Engineer: The target is a pentapeptide repeat-containing protein from an unclassified Nostoc: MRGVDLCNINLEGSILIIDLSGAILRKANLRNTLWGDHCSCQEADFSGSDFTGINNESSCVFLRCNFSNTIWNQADLWQSTFEDCDLTDVNFDNADFSEVKLYG

The starting antibody Fv, numbered sequentially along each chain, is: VH: EVQLQQSGPELEKPGASVKISCKASGYVSEDNVFNWVKQSNGKSLEWIGNIGLEDGETSYNQKFKGRATLTVDKSSSTAYMQLKSLTSEDSAVYYCARSREGRPLFRYWGQGTTLTVSS VL: DIQMTQSPASLSASVGETVTITCRASKNIDKKLAWYQQKQGKSPQLLVYNAKIRNEGVPSRFSGSGSGTQFSLKINSLQPEDFGSYYCQHLDDDLTTFGGGTKLEIK

Here is the predicted structure of the unmutated complex.
């Protein structure tokens, strides 16, 4: 998916089991998505996207991703990892970040 | 879409055995753990035990150890619970529920299987 | 083994009222508690986990609170669809246990 332009895509309610590394998903609708096995992303741009109600079925690994200006209300990210990610202006209201690992 | 479909109602005699199935469909992760929960007469829920889909590792509530046996068929994403030496106290609705390994949070439940044990 | 003591066992209320159901753990369980709703003849449905996080699609009139040993589920402005049974659960990976349940009935 490297370099693929998926800006403003509506994936609400989708099951995500593919590698989105390098993808551009600015202002995407990712509400109520379920993130499955091998849901790891490197260098993806999710800036401005809506992750409300996201649920991971496996621990996700995000490396060097842009999550600036994203929304994570009611998100369940249990045991996921964010390494060297941009988390500027993120909204974590009513989100479960227990056992989330944050590096960098 | 994640769904759990359980086998139909069972009617048995005391002393018999029963085996109830639970098939997961939609997305099924490698972390998937099947849990079994007993509900008697619409009362409190009681956890029986669980089994991991990938590794087949089991854990049991001591109250059911020796009488409940949990198994799984990875290829069909189906879990089974066998109860033996049935008594009238085993009459209940039995649910399967999904969790992730290490976290007994039950976001998805089967429809329940009613077991009636009567002489 | 951790005991979960839920109260009240039953409760009658009218549509539009606010009710609170409590759950007490016999030991400190931090925030490792979930709440389930079970309507008559249906499977339980997850409402709240980690004491206060609402599951997907759960209305904001449901709110969980507490930590340690004392937990509450508050339901504001009851709707007809809220009547049923409610259960708390200790989220323990060795032996998970449920409270005895609270039956919420329409007055």
């Amino acid at each position: 998916m490297r370099g693929v332009d998926l800006c403003n895509i509506n994936l609400e309610g989708s099951i995500l089991i593919i590698d989105l590394s390098g993808a551009i998903l600015r202002k995407a609708n990712l509400r109520n998505t379920l993130w499955g096995d091998h849901c790891s992303c490197q260098e993806a741009d999710f800036s401005g996207s809506d992750f409300t109600g996201i649920n991971n079925e496996s621990s996700c690994v995000f490396l060097r991703c842009n999550f600036s200006n994203t929304i994570w209300n009611q998100a369940d990210l249990w045991q996921s990892t964010f390494e060297d990610c941009d988390l500027t202006d993120v909204n974590f209201d009513n989100a479960d970040f227990s056992e989330v690992k944050l590096y960098g | 879409e994640v769904q759990l479909q359980q086998s139909g109602p069972e009617l048995e005699k005391p002393g018999a055995s029963v085996k109830i199935s639970c098939k997961a469909s939609g997305y099924v992760s490698e972390d998937n753990v099947f849990n079994w929960v007993k509900q008697s007469n619409g009362k409190s829920l009681e956890w029986i035990g669980n089994i991991g889909l990938e590794d087949g590792e089991t854990s049991y509530n001591q109250k059911f150890k020796g009488r409940a046996t949990l198994t799984v068929d990875k290829s069909s994403s189906t879990a089974y619970m066998q109860l033996k030496s049935l008594t009238s106290e085993d009459s209940a609705v039995y649910y399967c529920a999904r969790s992730r390994e290490g976290r007994p949070l039950f976001r998805y439940w089967g429809q329940g299987t009613t077991l009636t044990v009567s002489s | 083994d951790i005991q979960m003591t839920q109260s009240p066992a039953s409760l009658s209320a009218s549509v539009g009222e606010t009710v609170t159901i409590t759950c007490r753990a016999s030991k400190n369980i931090d925030k490792k508690l979930a709440w389930y709703q079970q309507k008559q003849g249906k499977s339980p449905q997850l409402l709240v986990y980690n004491a206060k996080i609402r599951n997907e699609g759960v209305p904001s009139r449901f709110s969980g609170s507490g930590s340690g040993t004392q937990f509450s589920l508050k339901i504001n402005s009851l709707q007809p669809e809220d009547f049923g049974s409610y259960y708390c659960q200790h989220l323990d990976d060795d032996l998970t246990t449920f409270g005895g349940g609270t039956k919420l009935e329409i007055k």

Where does it sit?

Analyst: On target loops rich in acidic residues. Heavy Tyr27 lies against target Ile15, Ile17 and Leu34, arginines of the heavy CDR-H3 loop meet target Glu57, Asp76 and Asp96, and light CDR-L2 runs past target Gln74, Asn94 and Asp96. All structures and binding effects here are computed, not measured.

Engineer: I'm curious whether heavy R107H with light I53Q holds the target more firmly than the starting design does.

Analyst: No, far less firmly, by prediction. Heavy Arg107 forms a salt bridge with target Asp76 and a hydrogen bond with Asn55, while light Ile53 rests against target Asp96. A shorter, mostly neutral histidine probably cannot sustain that bridge, but the variant has no reliable placement, and neither change can be blamed alone.

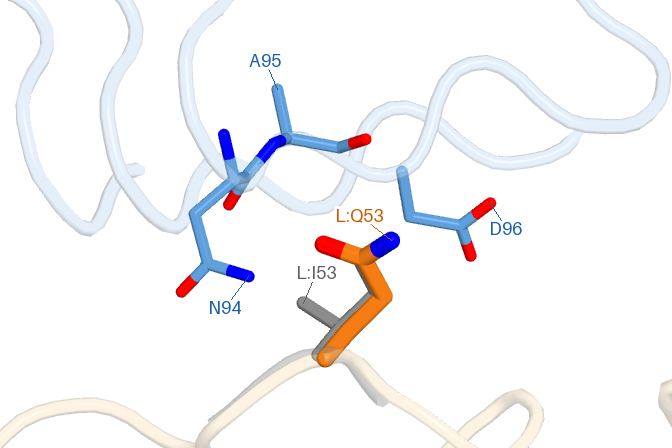
Light I53Q is overlaid on the earlier pose near target Asn94, Ala95 and Asp96, with the old side chain gray, the new one orange and the target blue. In every panel, a dashed line is a polar contact in that particular model; the discussion ignores those that don't recur across predictions.

Engineer: Is the antibody a worse binder after heavy Y108G?

Analyst: Yes, it is predicted to bind far worse. Heavy Tyr108, at the end of CDR-H3, only grazes target Leu34, Asn55 and Glu57, yet with glycine the model cannot settle on a complex. Such faint contacts don't explain the loss; the ring may support the loop.

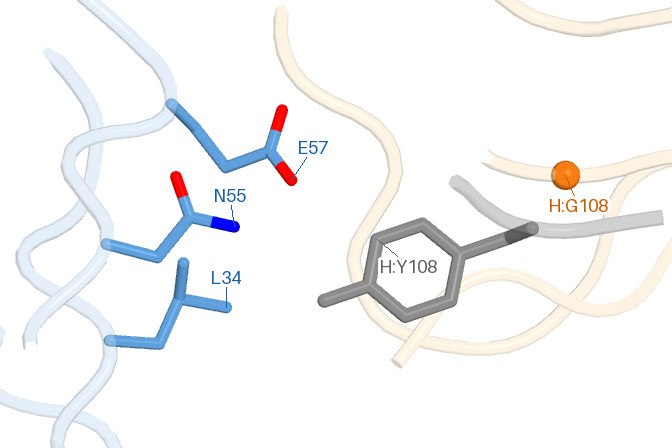
Heavy Y108G is shown with target Leu34, Asn55 and Glu57.

Engineer: Does heavy G102N leave binding intact?

Analyst: Yes, predicted binding is essentially untouched. Glycine and asparagine alike just brush target Trp78 from CDR-H3, so the added amide finds little to do. Heavy Arg107 loses its close fit against target Asn55, at no evident cost.

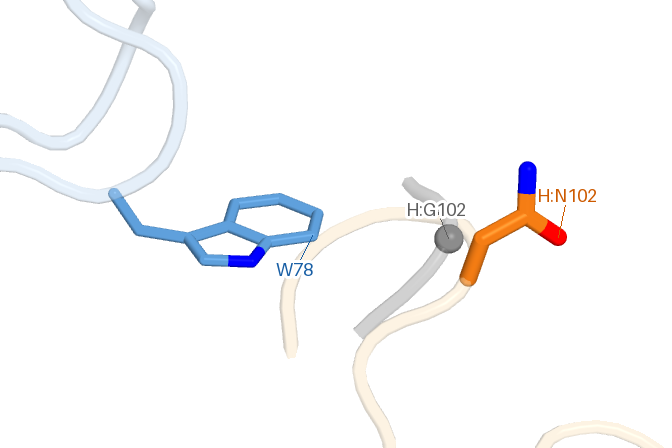
Heavy G102N is shown beside target Trp78.

Engineer: Tell me what heavy D31N does to affinity.

Analyst: It leaves computed affinity about unchanged. Heavy Asp31, in CDR-H1, skims target Glu57, and asparagine skims Asp37 and Ser58 too. Heavy Ser29 gains a hydrogen bond to target Asp37, while heavy Arg107 eases off target Asn55. Removing a negative charge near acids sounds helpful, but this one may be too peripheral. The starting design stays.

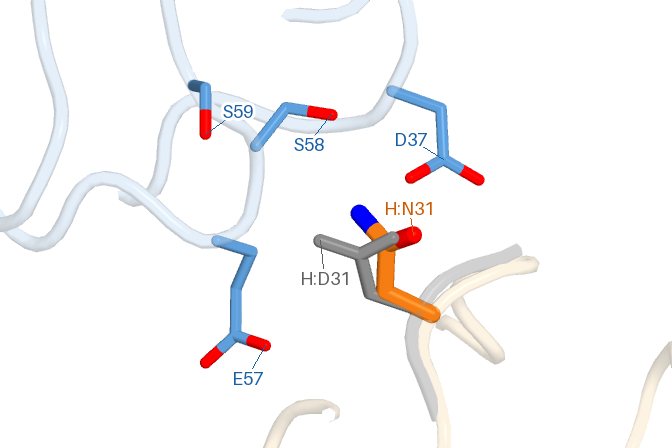
Heavy D31N is shown with target Asp37, Glu57, Ser58 and Ser59.

Engineer: Does heavy S29Y with heavy L105P give better affinity than the best design so far?

Analyst: No, far poorer predicted affinity. Heavy Ser29 sits at the fringe of target Asp37 and Glu57, and heavy Leu105 has no lasting target contact. The variant yields no dependable structure. Tyrosine might crowd the interface, or proline might distort CDR-H3; the pair cannot tell us which.

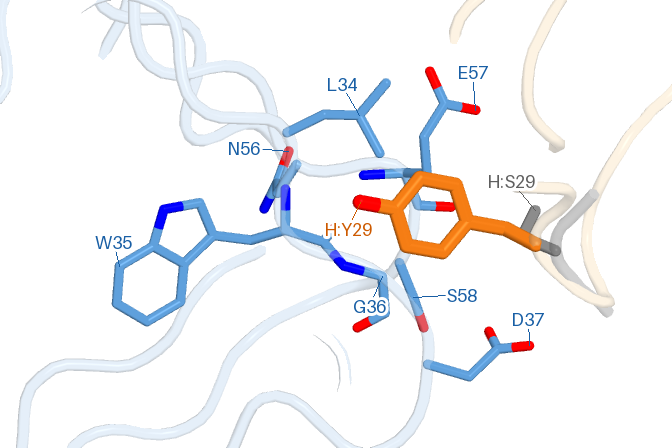
Heavy S29Y is overlaid on the earlier pose near target Asp37, Glu57 and their neighbours.

Engineer: I'd like to know whether heavy Y27R with heavy Y108D grips the target more firmly.

Analyst: No, the modelled grip is far weaker. Heavy Tyr27 covers target Ile15, Ile17, Leu34 and Gly36 and hydrogen-bonds to Asp37, including its backbone. Arginine seems ill suited to that largely nonpolar patch. However, no credible pose emerges, and losing heavy Tyr108 could account for the result by itself.

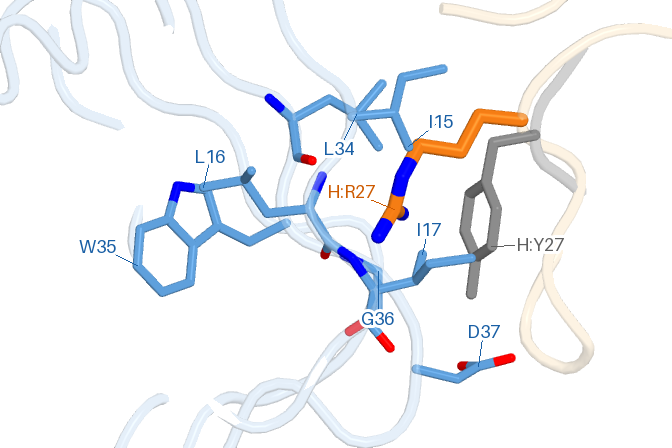
Heavy Y27R is overlaid on the earlier pose near target Ile15, Ile17, Leu34 and Asp37.

Engineer: Does heavy Y108E alone make it a worse binder?

Analyst: Yes, far worse in the prediction, with no trustworthy placement. Glutamate could be repelled by target Glu57, which the tyrosine grazes. But uncharged glycine also fares badly, so loss of the aromatic ring is the likelier shared cause.

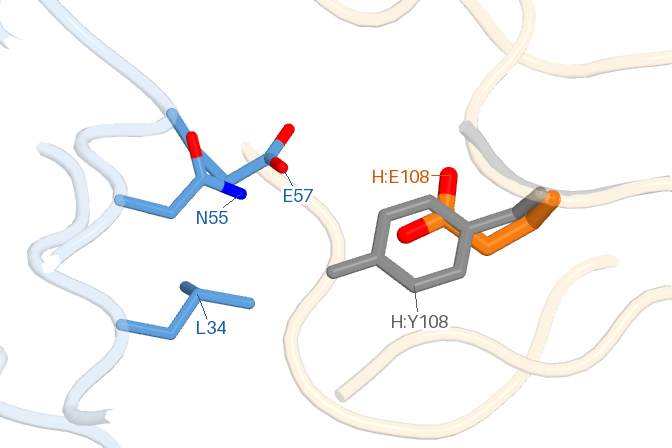
Heavy Y108E is overlaid on the earlier pose near target Leu34, Asn55 and Glu57.

Engineer: Does binding survive heavy Y27W with heavy Y108N?

Analyst: No, predicted binding is severely impaired, and the pose is unresolved. Tryptophan keeps an aromatic face at heavy position 27 but lacks tyrosine's hydroxyl. Asparagine again removes the ring at heavy position 108, so this says little about whether tryptophan could suit the patch around target Ile17.

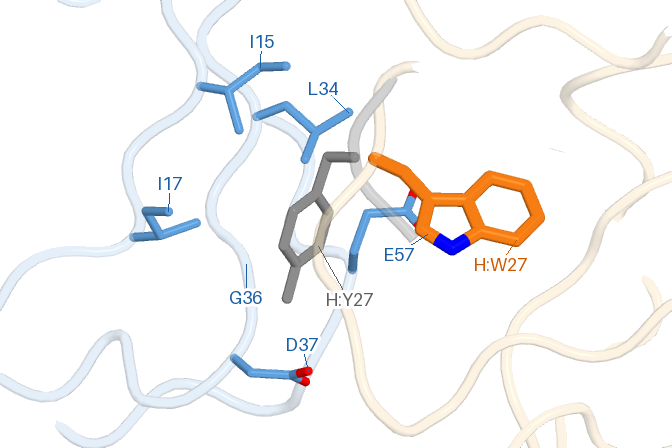
Heavy Y27W is overlaid on the earlier pose near target Ile15, Ile17, Leu34 and Asp37.

Engineer: What does light Y49W do to affinity?

Analyst: It raises predicted affinity. This framework residue, just before CDR-L2, lies against target Asp76 and Asp96 as tyrosine, and against Ala75 and Asp76 as tryptophan. Heavy Arg107 closes in on target Asp76, and light Lys31 gains a salt bridge to target Asp96.

There are losses too: heavy Arg103 gives up its bridge to target Asp96, heavy Tyr27 its contact with target Leu34, and heavy Arg100 its bond to the target Asn56 backbone. The broader ring plausibly fills the space better. This becomes the best design so far.

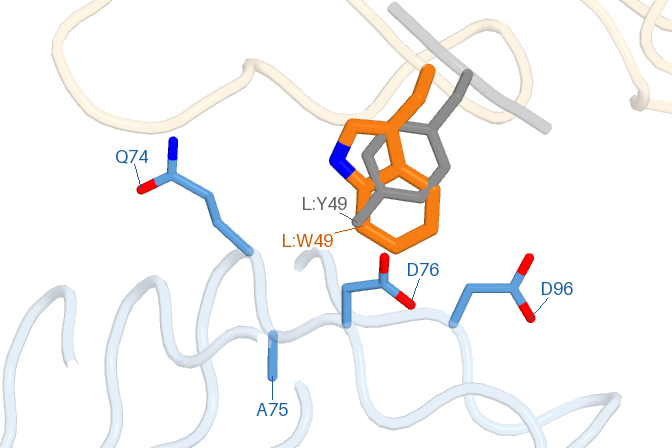
Light Y49W is shown with target Gln74, Ala75, Asp76 and Asp96.

Engineer: Does adding light I53L and light N55K give better affinity than that design?

Analyst: Yes, better computed affinity. At light position 53, isoleucine touches target Gln74, Ala95 and Asp96, whereas leucine shifts to Asn94, Ala95 and Asp96. Light Asn55 skims target Gln74, and the lysine holds no consistent contact. Light Trp49 gains a hydrogen bond to target Asp96, and heavy Arg103 recovers its bridge there as light Lys31 lets go. Heavy Tyr27 returns to target Leu34, while heavy Arg100 loses a hydrogen bond to target Asn56.

Leucine may fit better, or lysine may attract the acidic surface from a distance. Neither is isolated, and both carry forward.

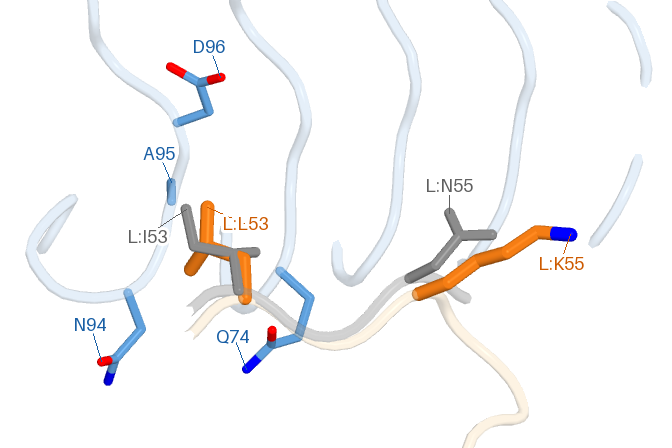
Light I53L and N55K are shown with target Gln74, Asn94, Ala95 and Asp96.

Engineer: I'm curious whether heavy R103H with light E56V binds more firmly than the best design so far.

Analyst: No, it is expected to bind far less firmly. Heavy Arg103 bridges target Asp76 and Asp96 while leaning on Trp78. Histidine keeps the Trp78 contact and hydrogen-bonds to Asp76, but forms neither salt bridge. Light Glu56 touches target Asn32, and valine adds Thr52 and Gly53. Light Trp49 reaches target Gln74, and heavy Arg107 loosens against target Asp76. The lost bridges are the likeliest cause, though valine's share is unknown.

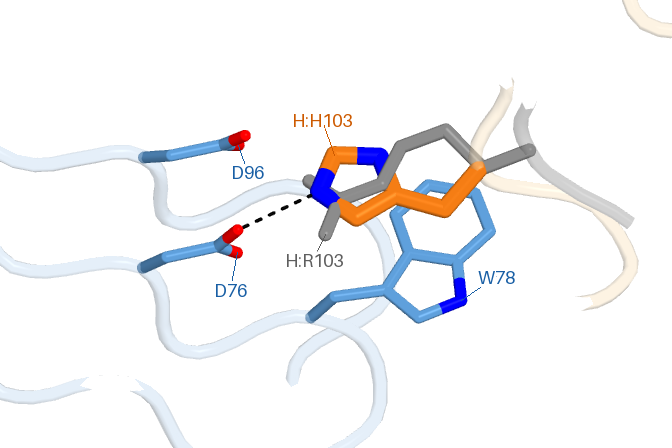
Heavy R103H is shown with target Asp76, Trp78 and Asp96.

Engineer: Is it a worse binder after light R54A?

Analyst: No, it is predicted to bind about the same. Light Arg54 hydrogen-bonds to target Gln74 through its own backbone, and alanine does likewise, so the side chain appears dispensable. The best design so far keeps arginine.

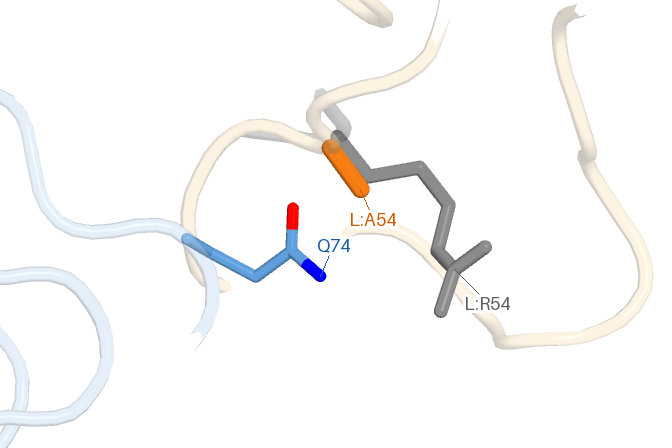
Light R54A is shown beside target Gln74.

Engineer: Does heavy R107K leave binding intact?

Analyst: Yes, modelled binding is essentially preserved. Lysine retains the salt bridge to target Asp76, trading arginine's snug contact with Asn55 and Asp76 for a hydrogen bond to Asn55. Heavy Ser29 and Tyr108 gain hydrogen bonds, while light Trp49 leaves target Ala75 and light Arg54 releases target Gln74. Either long, positive side chain seems to serve, and arginine stays.

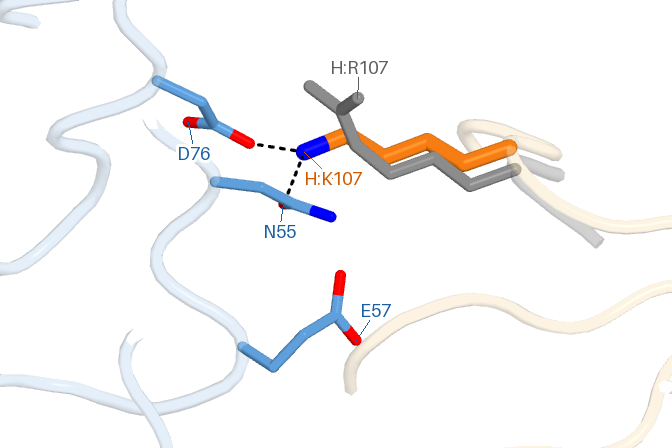
Heavy R107K is shown with target Asn55, Glu57 and Asp76.

Engineer: Tell me how heavy L105R affects affinity.

Analyst: It lowers predicted affinity sharply, leaving no convincing pose. Heavy Leu105 makes no stable target contact, so the contacts offer no explanation. Leucine may brace CDR-H3 or the meeting of heavy and light chains, which would also fit the earlier proline result.

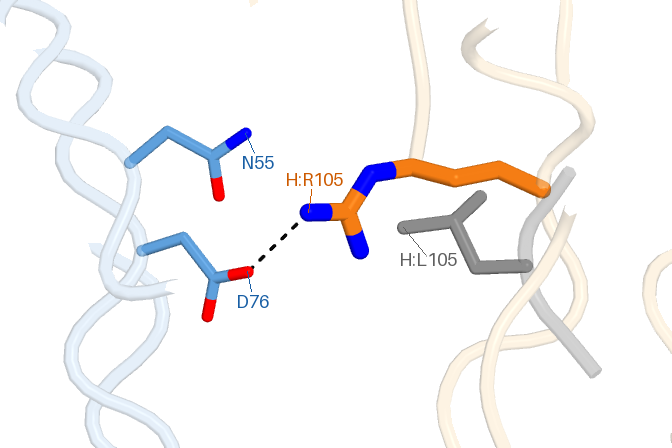
Heavy L105R is shown with target Asn55 and Asp76.

Engineer: Does heavy G102Y with heavy R107Q give better affinity than the best design so far?

Analyst: No, far poorer computed affinity, and the placement is uncertain. Glutamine cannot form heavy Arg107's salt bridge to target Asp76, which fits the histidine and lysine results. But tyrosine also adds bulk where heavy Gly102 brushes target Trp78, so either change could be responsible.

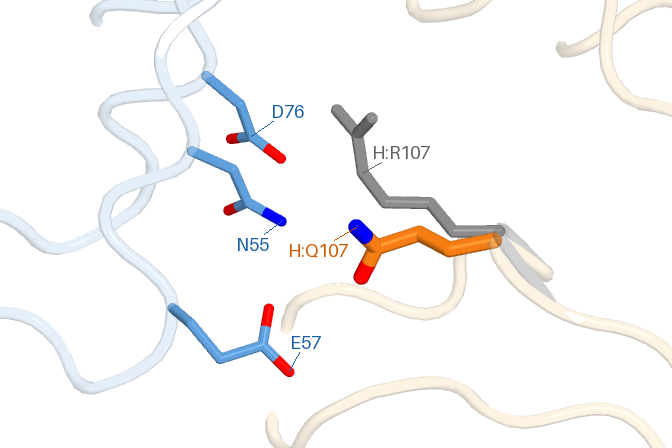
Heavy R107Q is overlaid on the earlier pose near target Asn55, Glu57 and Asp76.

Engineer: I'd like to know whether light E56H leaves the target bound more firmly.

Analyst: Yes, more firmly, by prediction. Light Glu56 only rests against target Asn32. Histidine keeps that contact, adds Gly53 and hydrogen-bonds to Gln74, although light Arg54 loses its backbone bond to that glutamine. The new contacts and the removal of a negative charge near an acidic target may both help. The change is kept.

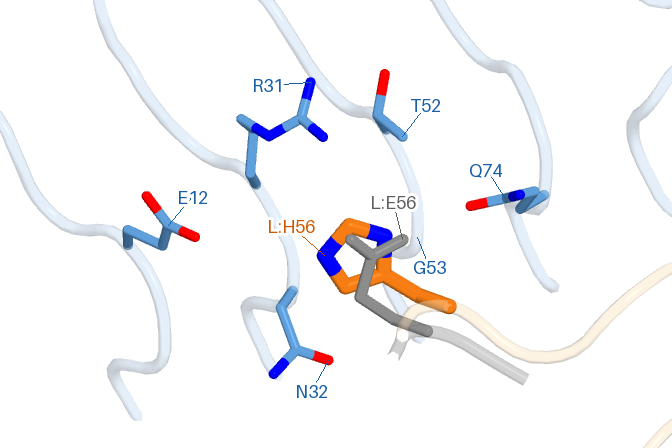
Light E56H is shown with target Asn32, Gly53, Gln74 and their neighbours.

Engineer: Which design is best overall?

Analyst: The one with light Y49W, I53L, N55K and E56H and an unchanged heavy chain. It is predicted to bind far better than the start, with a confidently modelled interface: VH: EVQLQQSGPELEKPGASVKISCKASGYVSEDNVFNWVKQSNGKSLEWIGNIGLEDGETSYNQKFKGRATLTVDKSSSTAYMQLKSLTSEDSAVYYCARSREGRPLFRYWGQGTTLTVSS VL: DIQMTQSPASLSASVGETVTITCRASKNIDKKLAWYQQKQGKSPQLLVWNAKLRKHGVPSRFSGSGSGTQFSLKINSLQPEDFGSYYCQHLDDDLTTFGGGTKLEIK

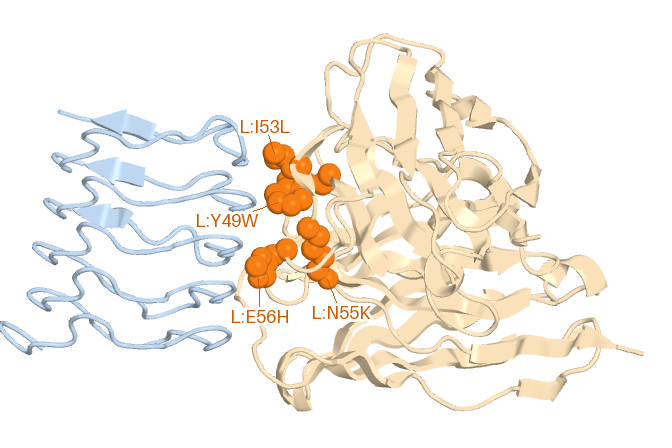
The final complex shows the target in pale blue, the binder in pale orange and the changed side chains as orange spheres.

Engineer: What does this target want from a binder?

Analyst: The predictions favor positive side chains facing its acids: heavy Arg98 at target Glu57, heavy Arg103 between target Asp76 and Asp96, and arginine or lysine at heavy position 107 for target Asp76. Heavy Arg100 holds target Glu57, Ser59 and Trp78, and heavy Tyr27 covers the nonpolar patch, though neither is changed in isolation.

On the light chain, they favor tryptophan at 49 against target Ala75, Asp76 and Asp96, leucine at 53 together with lysine at 55, and histidine at 56 reaching target Gln74. Light position 54 tolerates alanine, and heavy positions 31 and 102 tolerate asparagine.

They argue against giving up the CDR-H3 salt bridges, and against replacing heavy Tyr108 or Leu105, which seem to matter despite little direct contact. Even on this acidic target, added positive charge is disfavored when it displaces heavy Leu105.